Client: The target is an antibiotic biosynthesis monooxygenase from Alphaproteobacteria: MTLKIIVMIETKPGQRAACVEALKRLFDRLSVNPDSLNTKVLLGVDDTGVALVEEWNMTPDAFGRFMANDPAYATFEIEAGAMIAARHVLLSAGEPTWQHQG

The starting binder is a nanobody: DVQLVESGGGLVQPGGSLRLSCAASGDIYLIPNMGWYRQAPGKQRELVATILRSGTAAYADSVKGRFTISRDNAKNTVYLQMNSLRPEDTAVYYCNAFVLRRDYTAHDYWGQGTLVTVSS

This is the structural model for those sequences.
């Protein structure tokens, strides 16, 4: 089952670059898991925005438990938690409700 | 929605101790991370301590050896034991939690704060 995950992060002023480096280390650690299929880190056009677009071969329940317990996330929170002003996570499973084919 | 309620603040003499508590309630599936921040008048809010669901903790340098963070995952509650308090620890202490809700969206939530005053 392919799970899509959208993460929106607002960093504290001046801390986006360091947060992105911590995110790269997080996904280096997670990439050994064969259920981690694809991850993109995108910079917002502002100075503090970061977006993640992830694909996982997991159910939403399995991912929630994985995220809450895997040591890689513990390491990330220690490294970068204080850099983050706001964070939102959306999980989506299933076919797109609409898409344009171009 | 999710609410965080802090308690345990108050007035204490230098060298004294306080224990802060924060309970999270509401639409909670899991809480990966809980922590304590503080803000003194005219200063930026700073991290004091953070603790993951696994029990792994980290502390600001200014409080290492004096403060201990712990959590009770069954109660969705985080604690901060503050020992050897100093006037510099005077601040409003805020509970923070990164909460995964039952619809699998996740947000940071903040309490309203509890005042800790350390005066000689």
């Amino acid at each position: 089952m392919t799970l899509k995950i959208i993460v929106m992060i607002e960093t504290k002023p001046g801390q986006r670059a360091a947060c992105v480096e911590a995110l790269k280390r997080l996904f280096d650690r997670l990439s050994v898991n064969p259920d981690s299929l694809n991850t993109k880190v995108l910079l917002g056009v502002d100075d503090t925005g970061v977006a993640l677009v992830e694909e996982w071969n997991m159910t939403p329940d399995a991912f929630g438990r994985f995220m809450a317990n895997d040591p890689a996330y513990a390491t990330f929170e220690i490294e970068a938690g204080a850099m983050i002003a706001a964070r939102h996570v959306l999980l989506s499973a299933g076919e797109p409700t609409w898409q344009h084919q171009g | 929605d999710v609410q965080l309620v802090e308690s345990g603040g108050g007035l204490v003499q230098p060298g004294g101790s306080l224990r802060l508590s924060c309970a999270a309630s509401g639409d909670i599936y899991l809480i990966p991370n809980m922590g304590w921040y503080r803000q003194a008048p005219g200063k930026q809010r700073e991290l004091v301590a953070t603790i993951l669901r696994s029990g792994t903790a980290a502390y600001a340098d200014s409080v290492k050896g004096r403060f201990t963070i712990s959590r009770d995952n069954a109660k969705n509650t985080v604690y901060l034991q503050m020992n050897s308090l100093r006037p510099e620890d005077t601040a409003v202490y805020y509970c923070n939690a990164f909460v995964l809700r039952r619809d699998y969206t996740a947000h940071d939530y903040w309490g309203q704060g509890t005042l800790v005053t350390v005066s000689s």

Where do they meet?

Consultant: Numbering sequentially along each chain, the binder's CDR1 and CDR2 lie against a helical stretch of the target, including D61, A68, A74 and I78, while CDR3 follows the target strand from R87 to L91. All structures and binding outcomes here are predictions, with no measured affinities behind them.

Client: Binder L52, in CDR2, rests against target A74. What does L52->S do?

Consultant: The predicted binding is essentially unchanged. Serine only grazes A74, so the leucine's contact appears dispensable in this setting. The starting design remains the current lead.

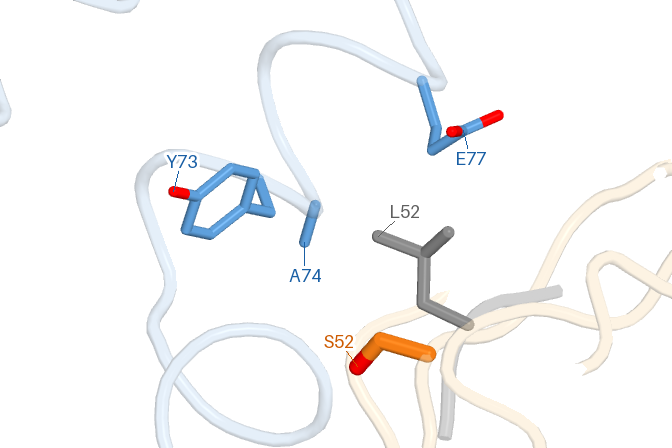
L52->S beside target Y73, A74 and E77, with the old side chain gray, the new one orange and target residues blue. Only one of the repeated predictions is pictured each time, with dashes for its possible hydrogen bonds; the text follows the consensus of the predictions, so the two can differ.

Client: In CDR1, L30 lies against target G64 and R65. How does L30->Y fare?

Consultant: This variant is expected to bind about as well, and is not kept. Tyrosine holds on to G64 but leaves R65, while binder T105 picks up target H88. The gain and loss may cancel.

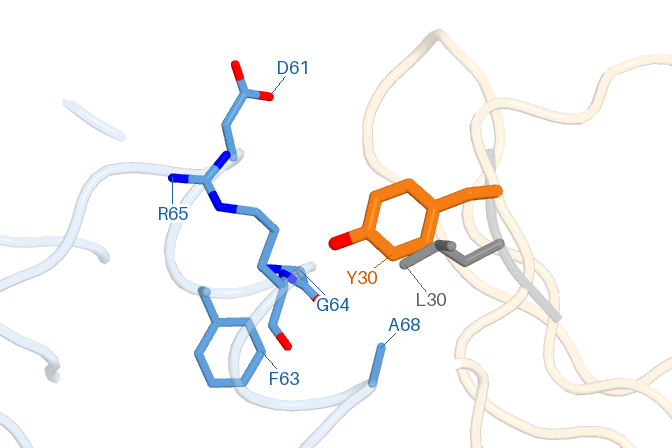
L30->Y with target D61, G64 and R65 among its neighbors.

Client: And L30->W, at that same contact with G64 and R65?

Consultant: It is expected to be a weaker binder. Tryptophan touches R65 but loses G64, although binder L100 gains target L91. Leucine and tyrosine both reach G64, so the larger ring may fit poorly against the helix where glycine leaves it exposed.

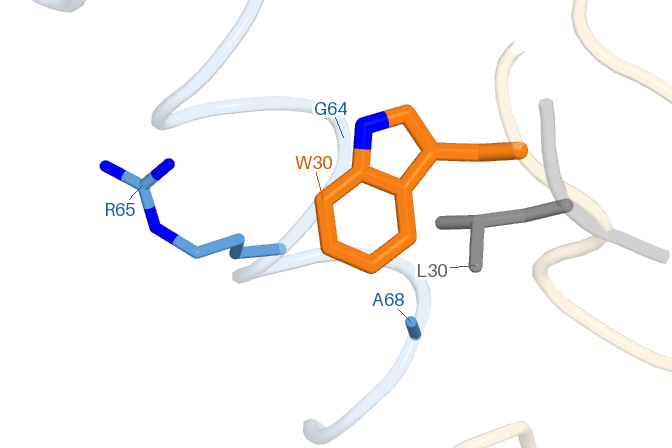
L30->W near target G64, R65 and A68.

Client: Y104, in CDR3, contacts target P60 and L91. What about Y104->H?

Consultant: No real change in binding is predicted, so tyrosine stays. The smaller histidine ring retains P60 and gives up L91, suggesting that side-chain contact with L91 adds little here.

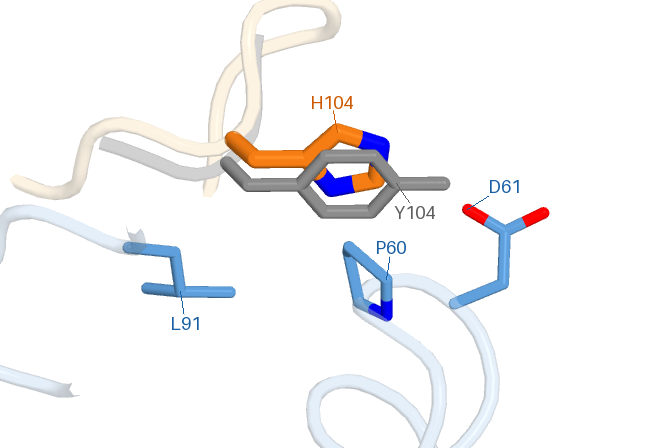
Y104->H alongside target P60, D61 and L91.

Client: Y29, in CDR1, hydrogen-bonds to target D61. What follows from Y29->R?

Consultant: That substitution is predicted to boost binding greatly, and the variant becomes the current lead. Arginine forms a salt bridge with D61, probably suiting the carboxylate better than a neutral hydroxyl does. CDR2 also gains contacts, with binder T50 meeting target A74 and E77, and binder T56 meeting P71, so some benefit may come from how the whole nanobody sits.

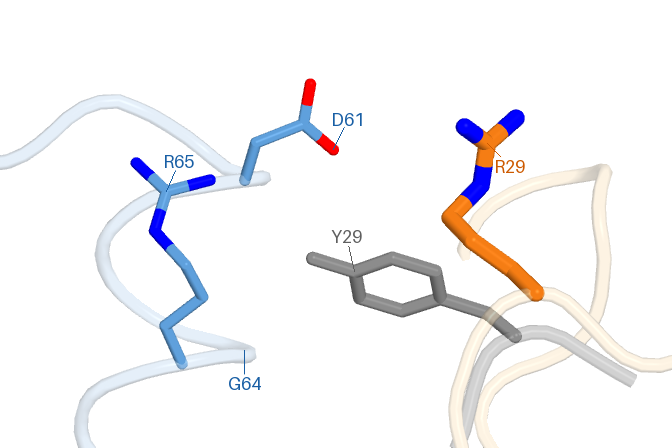
Y29->R with target D61, G64 and R65.

Client: In this lead, binder L52 nestles among target A68, N69, Y73 and A74. What happens with L52->D?

Consultant: Expect a much weaker binder, by the prediction. Aspartate only skims the site, binder T50 loses A74 and E77, and framework Y37 loses target A82. Serine was tolerated, though in the starting design, so the likely problem is a negative charge on a largely nonpolar patch near target D70. Leucine stays.

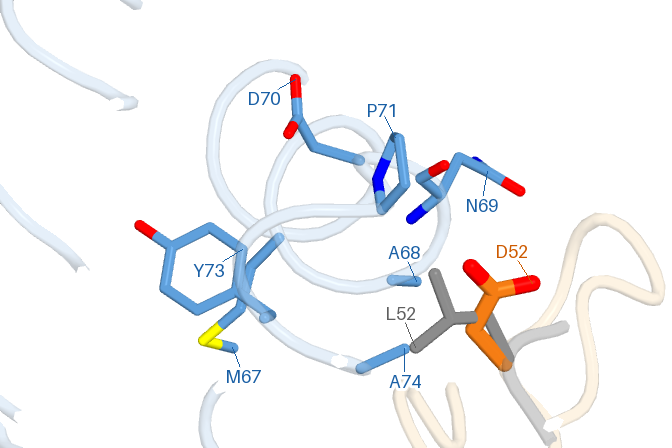
L52->D amid target A68, N69, D70, Y73 and A74.

Client: T50, in CDR2, sits against target A74, E77 and I78. How about T50->W?

Consultant: It is predicted to diminish binding sharply. Tryptophan keeps A74 and E77 but loses I78, and binder H107 no longer lies against target H88. A bulky ring probably disturbs the close approach that threonine allows, so it is dropped.

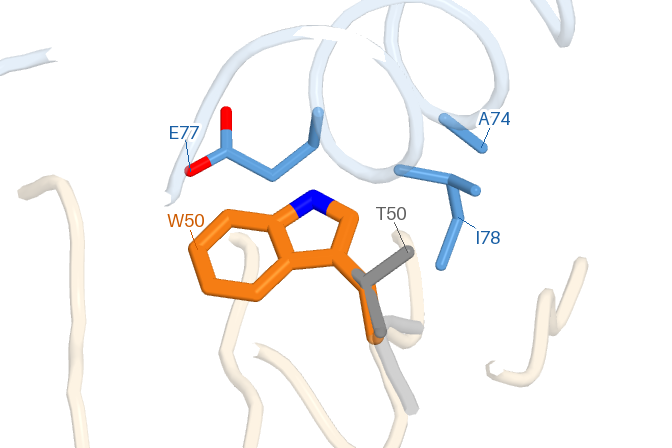
T50->W facing target A74, E77 and I78.

Client: Binder S54, also in CDR2, makes a backbone hydrogen bond with target A68 and touches N69. What does S54->L give?

Consultant: A variant expected to be far weaker as a binder. Leucine still touches N69, and binder L52 gains target D70, but the backbone bond disappears. This part of the loop seems to need a small residue to bring its main chain up to A68.

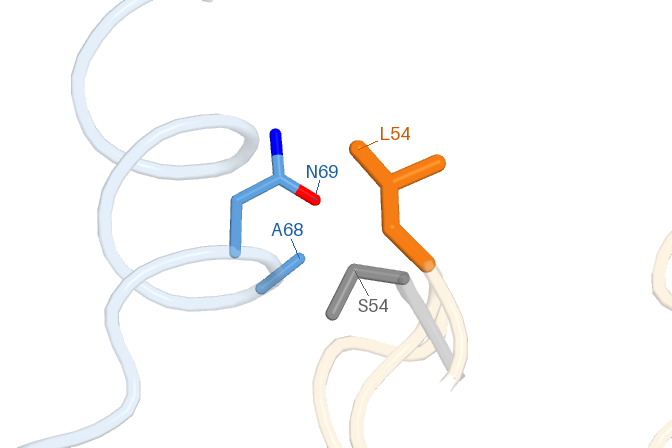
S54->L next to target A68 and N69.

Client: A58, in CDR2, contacts target I78. And with A58->V?

Consultant: Binding is predicted to diminish, so alanine is retained. Valine reaches both A74 and I78, but binder T50 loses I78. The branched side chain may gain its contact at a neighbor's expense.

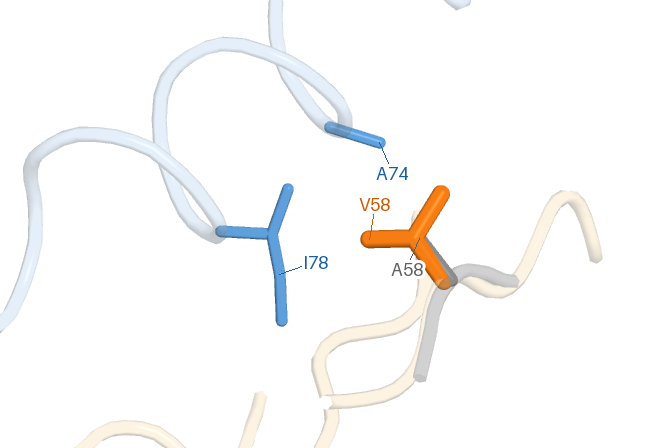
A58->V against target A74 and I78.

Client: F98, in CDR3, lies against target M67, R87 and V89. What is the outcome of F98->M?

Consultant: This is expected to be a much weaker binder. Methionine keeps M67 and R87 but misses V89, and binder H107 loses its hydrogen bond and packing with target H88. The flat, rigid phenyl ring may brace CDR3 against the strand in a way a flexible chain cannot.

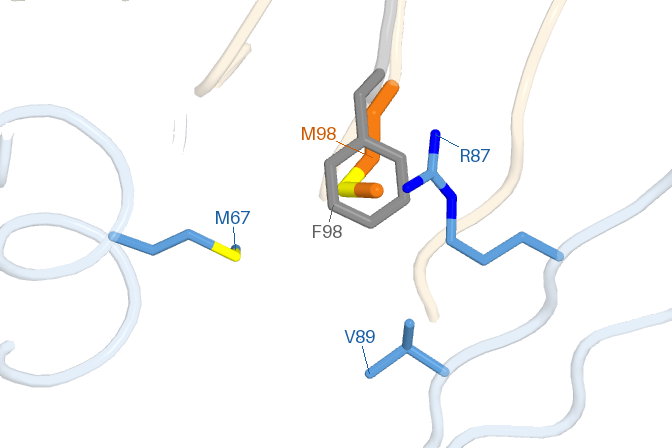
F98->M with target M67, R87 and V89.

Client: Binder T105, in the same loop, just brushes target V89 and L90. What about T105->S?

Consultant: The substitution is predicted to diminish binding greatly, and is not kept. Serine has no consistent target contact, and binder Y104 loses its backbone hydrogen bond with L91. Threonine's light contacts hardly explain so large an effect. Its branched side chain may favor the extended backbone needed for strand pairing.

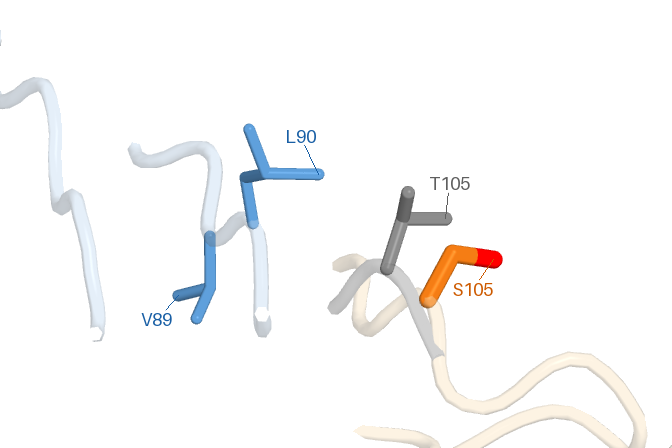
T105->S near target V89 and L90.

Client: Back at binder T50, with its contacts to A74, E77 and I78, what does T50->Y do?

Consultant: Here the prediction is a much weaker binder. Like tryptophan, tyrosine keeps A74 and E77 and loses I78. Both results suggest too little room for an aromatic ring, and threonine stays.

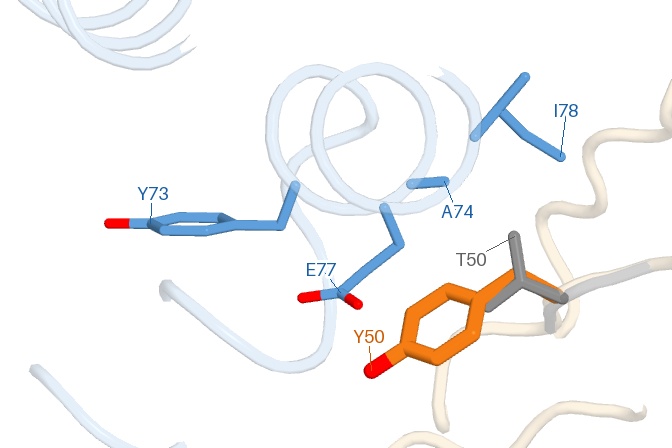
T50->Y beside target Y73, A74, E77 and I78.

Client: N33, in CDR1, is only just in touch with target E77. How does N33->R fare?

Consultant: It is expected to be a stronger binder and takes over as the current lead, retaining R29. The long arginine lies against E77 and forms a salt bridge with it, while binder S54 adds a hydrogen bond to the backbone of target A68. Arginine also comes near the positive target R87, but the attraction apparently outweighs that repulsion.

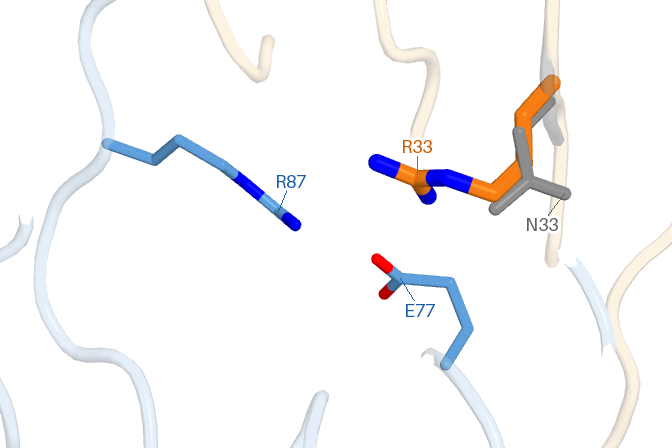
N33->R with target E77 and R87.

Client: Binder F98 still meets M67, R87 and V89. What about F98->Y?

Consultant: That is predicted to diminish binding. Tyrosine keeps M67 and V89 but loses R87, perhaps because its hydroxyl shifts the ring. Methionine also gave up part of this site, so phenylalanine seems to fit best and is retained.

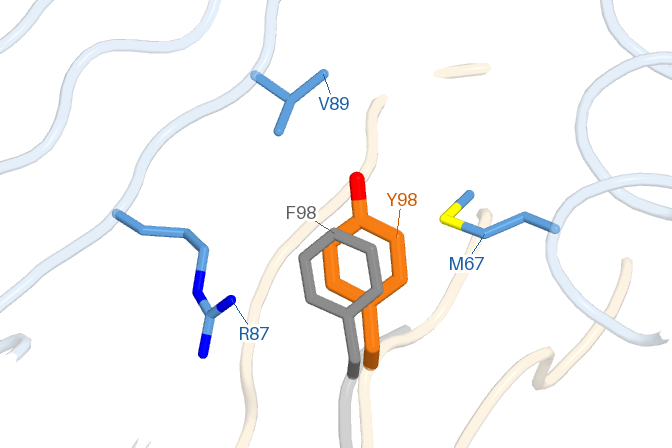
F98->Y among target M67, R87 and V89.

Client: Y59, in CDR2, makes glancing contact with target I78. What comes of Y59->L?

Consultant: Predicted binding stays about level, and the lead is unchanged. Leucine is equally marginal at I78, suggesting a peripheral position. Binder Y37 gains a hydrogen bond to the backbone of target G81, with no evident benefit.

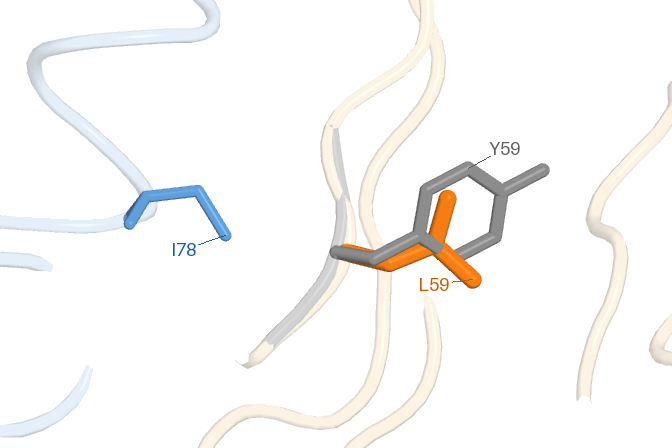
Y59->L near target I78.

Client: H107, in CDR3, lies against target H88 and hydrogen-bonds to it. What does H107->N do?

Consultant: It is predicted to boost binding, making this variant the current lead. Asparagine preserves both interactions with H88 and adds a hydrogen bond to the backbone of R87. Its compact amide probably suits the strand's polar edge, enough to offset binder A106 losing its packing against V89.

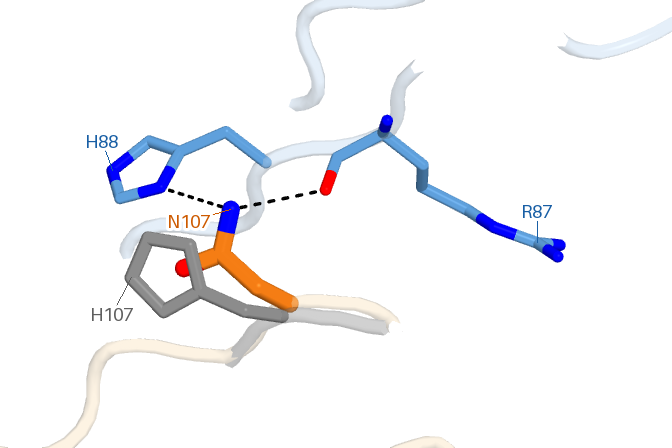
H107->N alongside target R87 and H88.

Client: Which design comes out best overall?

Consultant: The one combining Y29->R, N33->R and H107->N. It is expected to be a much stronger binder than the start, and its interface is modelled with confidence: DVQLVESGGGLVQPGGSLRLSCAASGDIRLIPRMGWYRQAPGKQRELVATILRSGTAAYADSVKGRFTISRDNAKNTVYLQMNSLRPEDTAVYYCNAFVLRRDYTANDYWGQGTLVTVSS

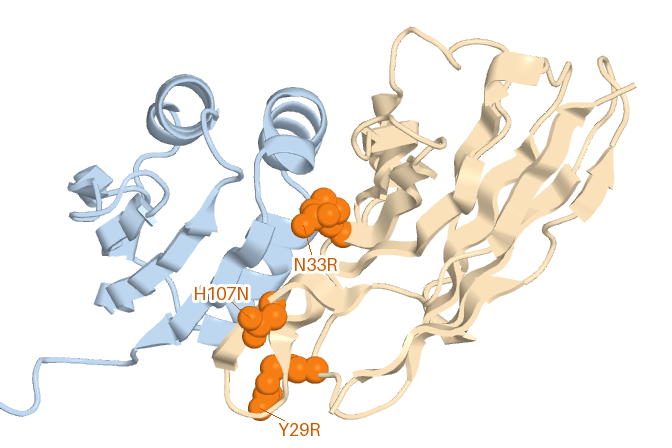
The whole final complex, with the target pale blue, the binder pale orange and side chains that differ from the start as orange spheres.

Client: What does this target want from a binder?

Consultant: The predictions favor arginines at binder positions 29 and 33, pairing with target D61 and E77. Along the target strand, they favor phenylalanine at 98 against M67, R87 and V89, threonine at 105, and asparagine at 107 for hydrogen bonds to R87 and H88. Binder Y104 and A106 pair their backbones with that strand, and D108 forms a salt bridge with R87, though that charge was never varied.

Against the helical surface from target A68 to I78, they favor compact side chains in CDR2, namely T50, S54 and A58, with an uncharged residue at 52. Binder position 59 looks more forgiving, as does 104 for a histidine swap.

They argue against aromatic rings at 50, added bulk at 54 or 58, aspartate at 52, tryptophan at 30, methionine or tyrosine at 98, and serine at 105. The best predicted binding comes from matching the target's acidic side chains while preserving the close fit and backbone hydrogen bonds.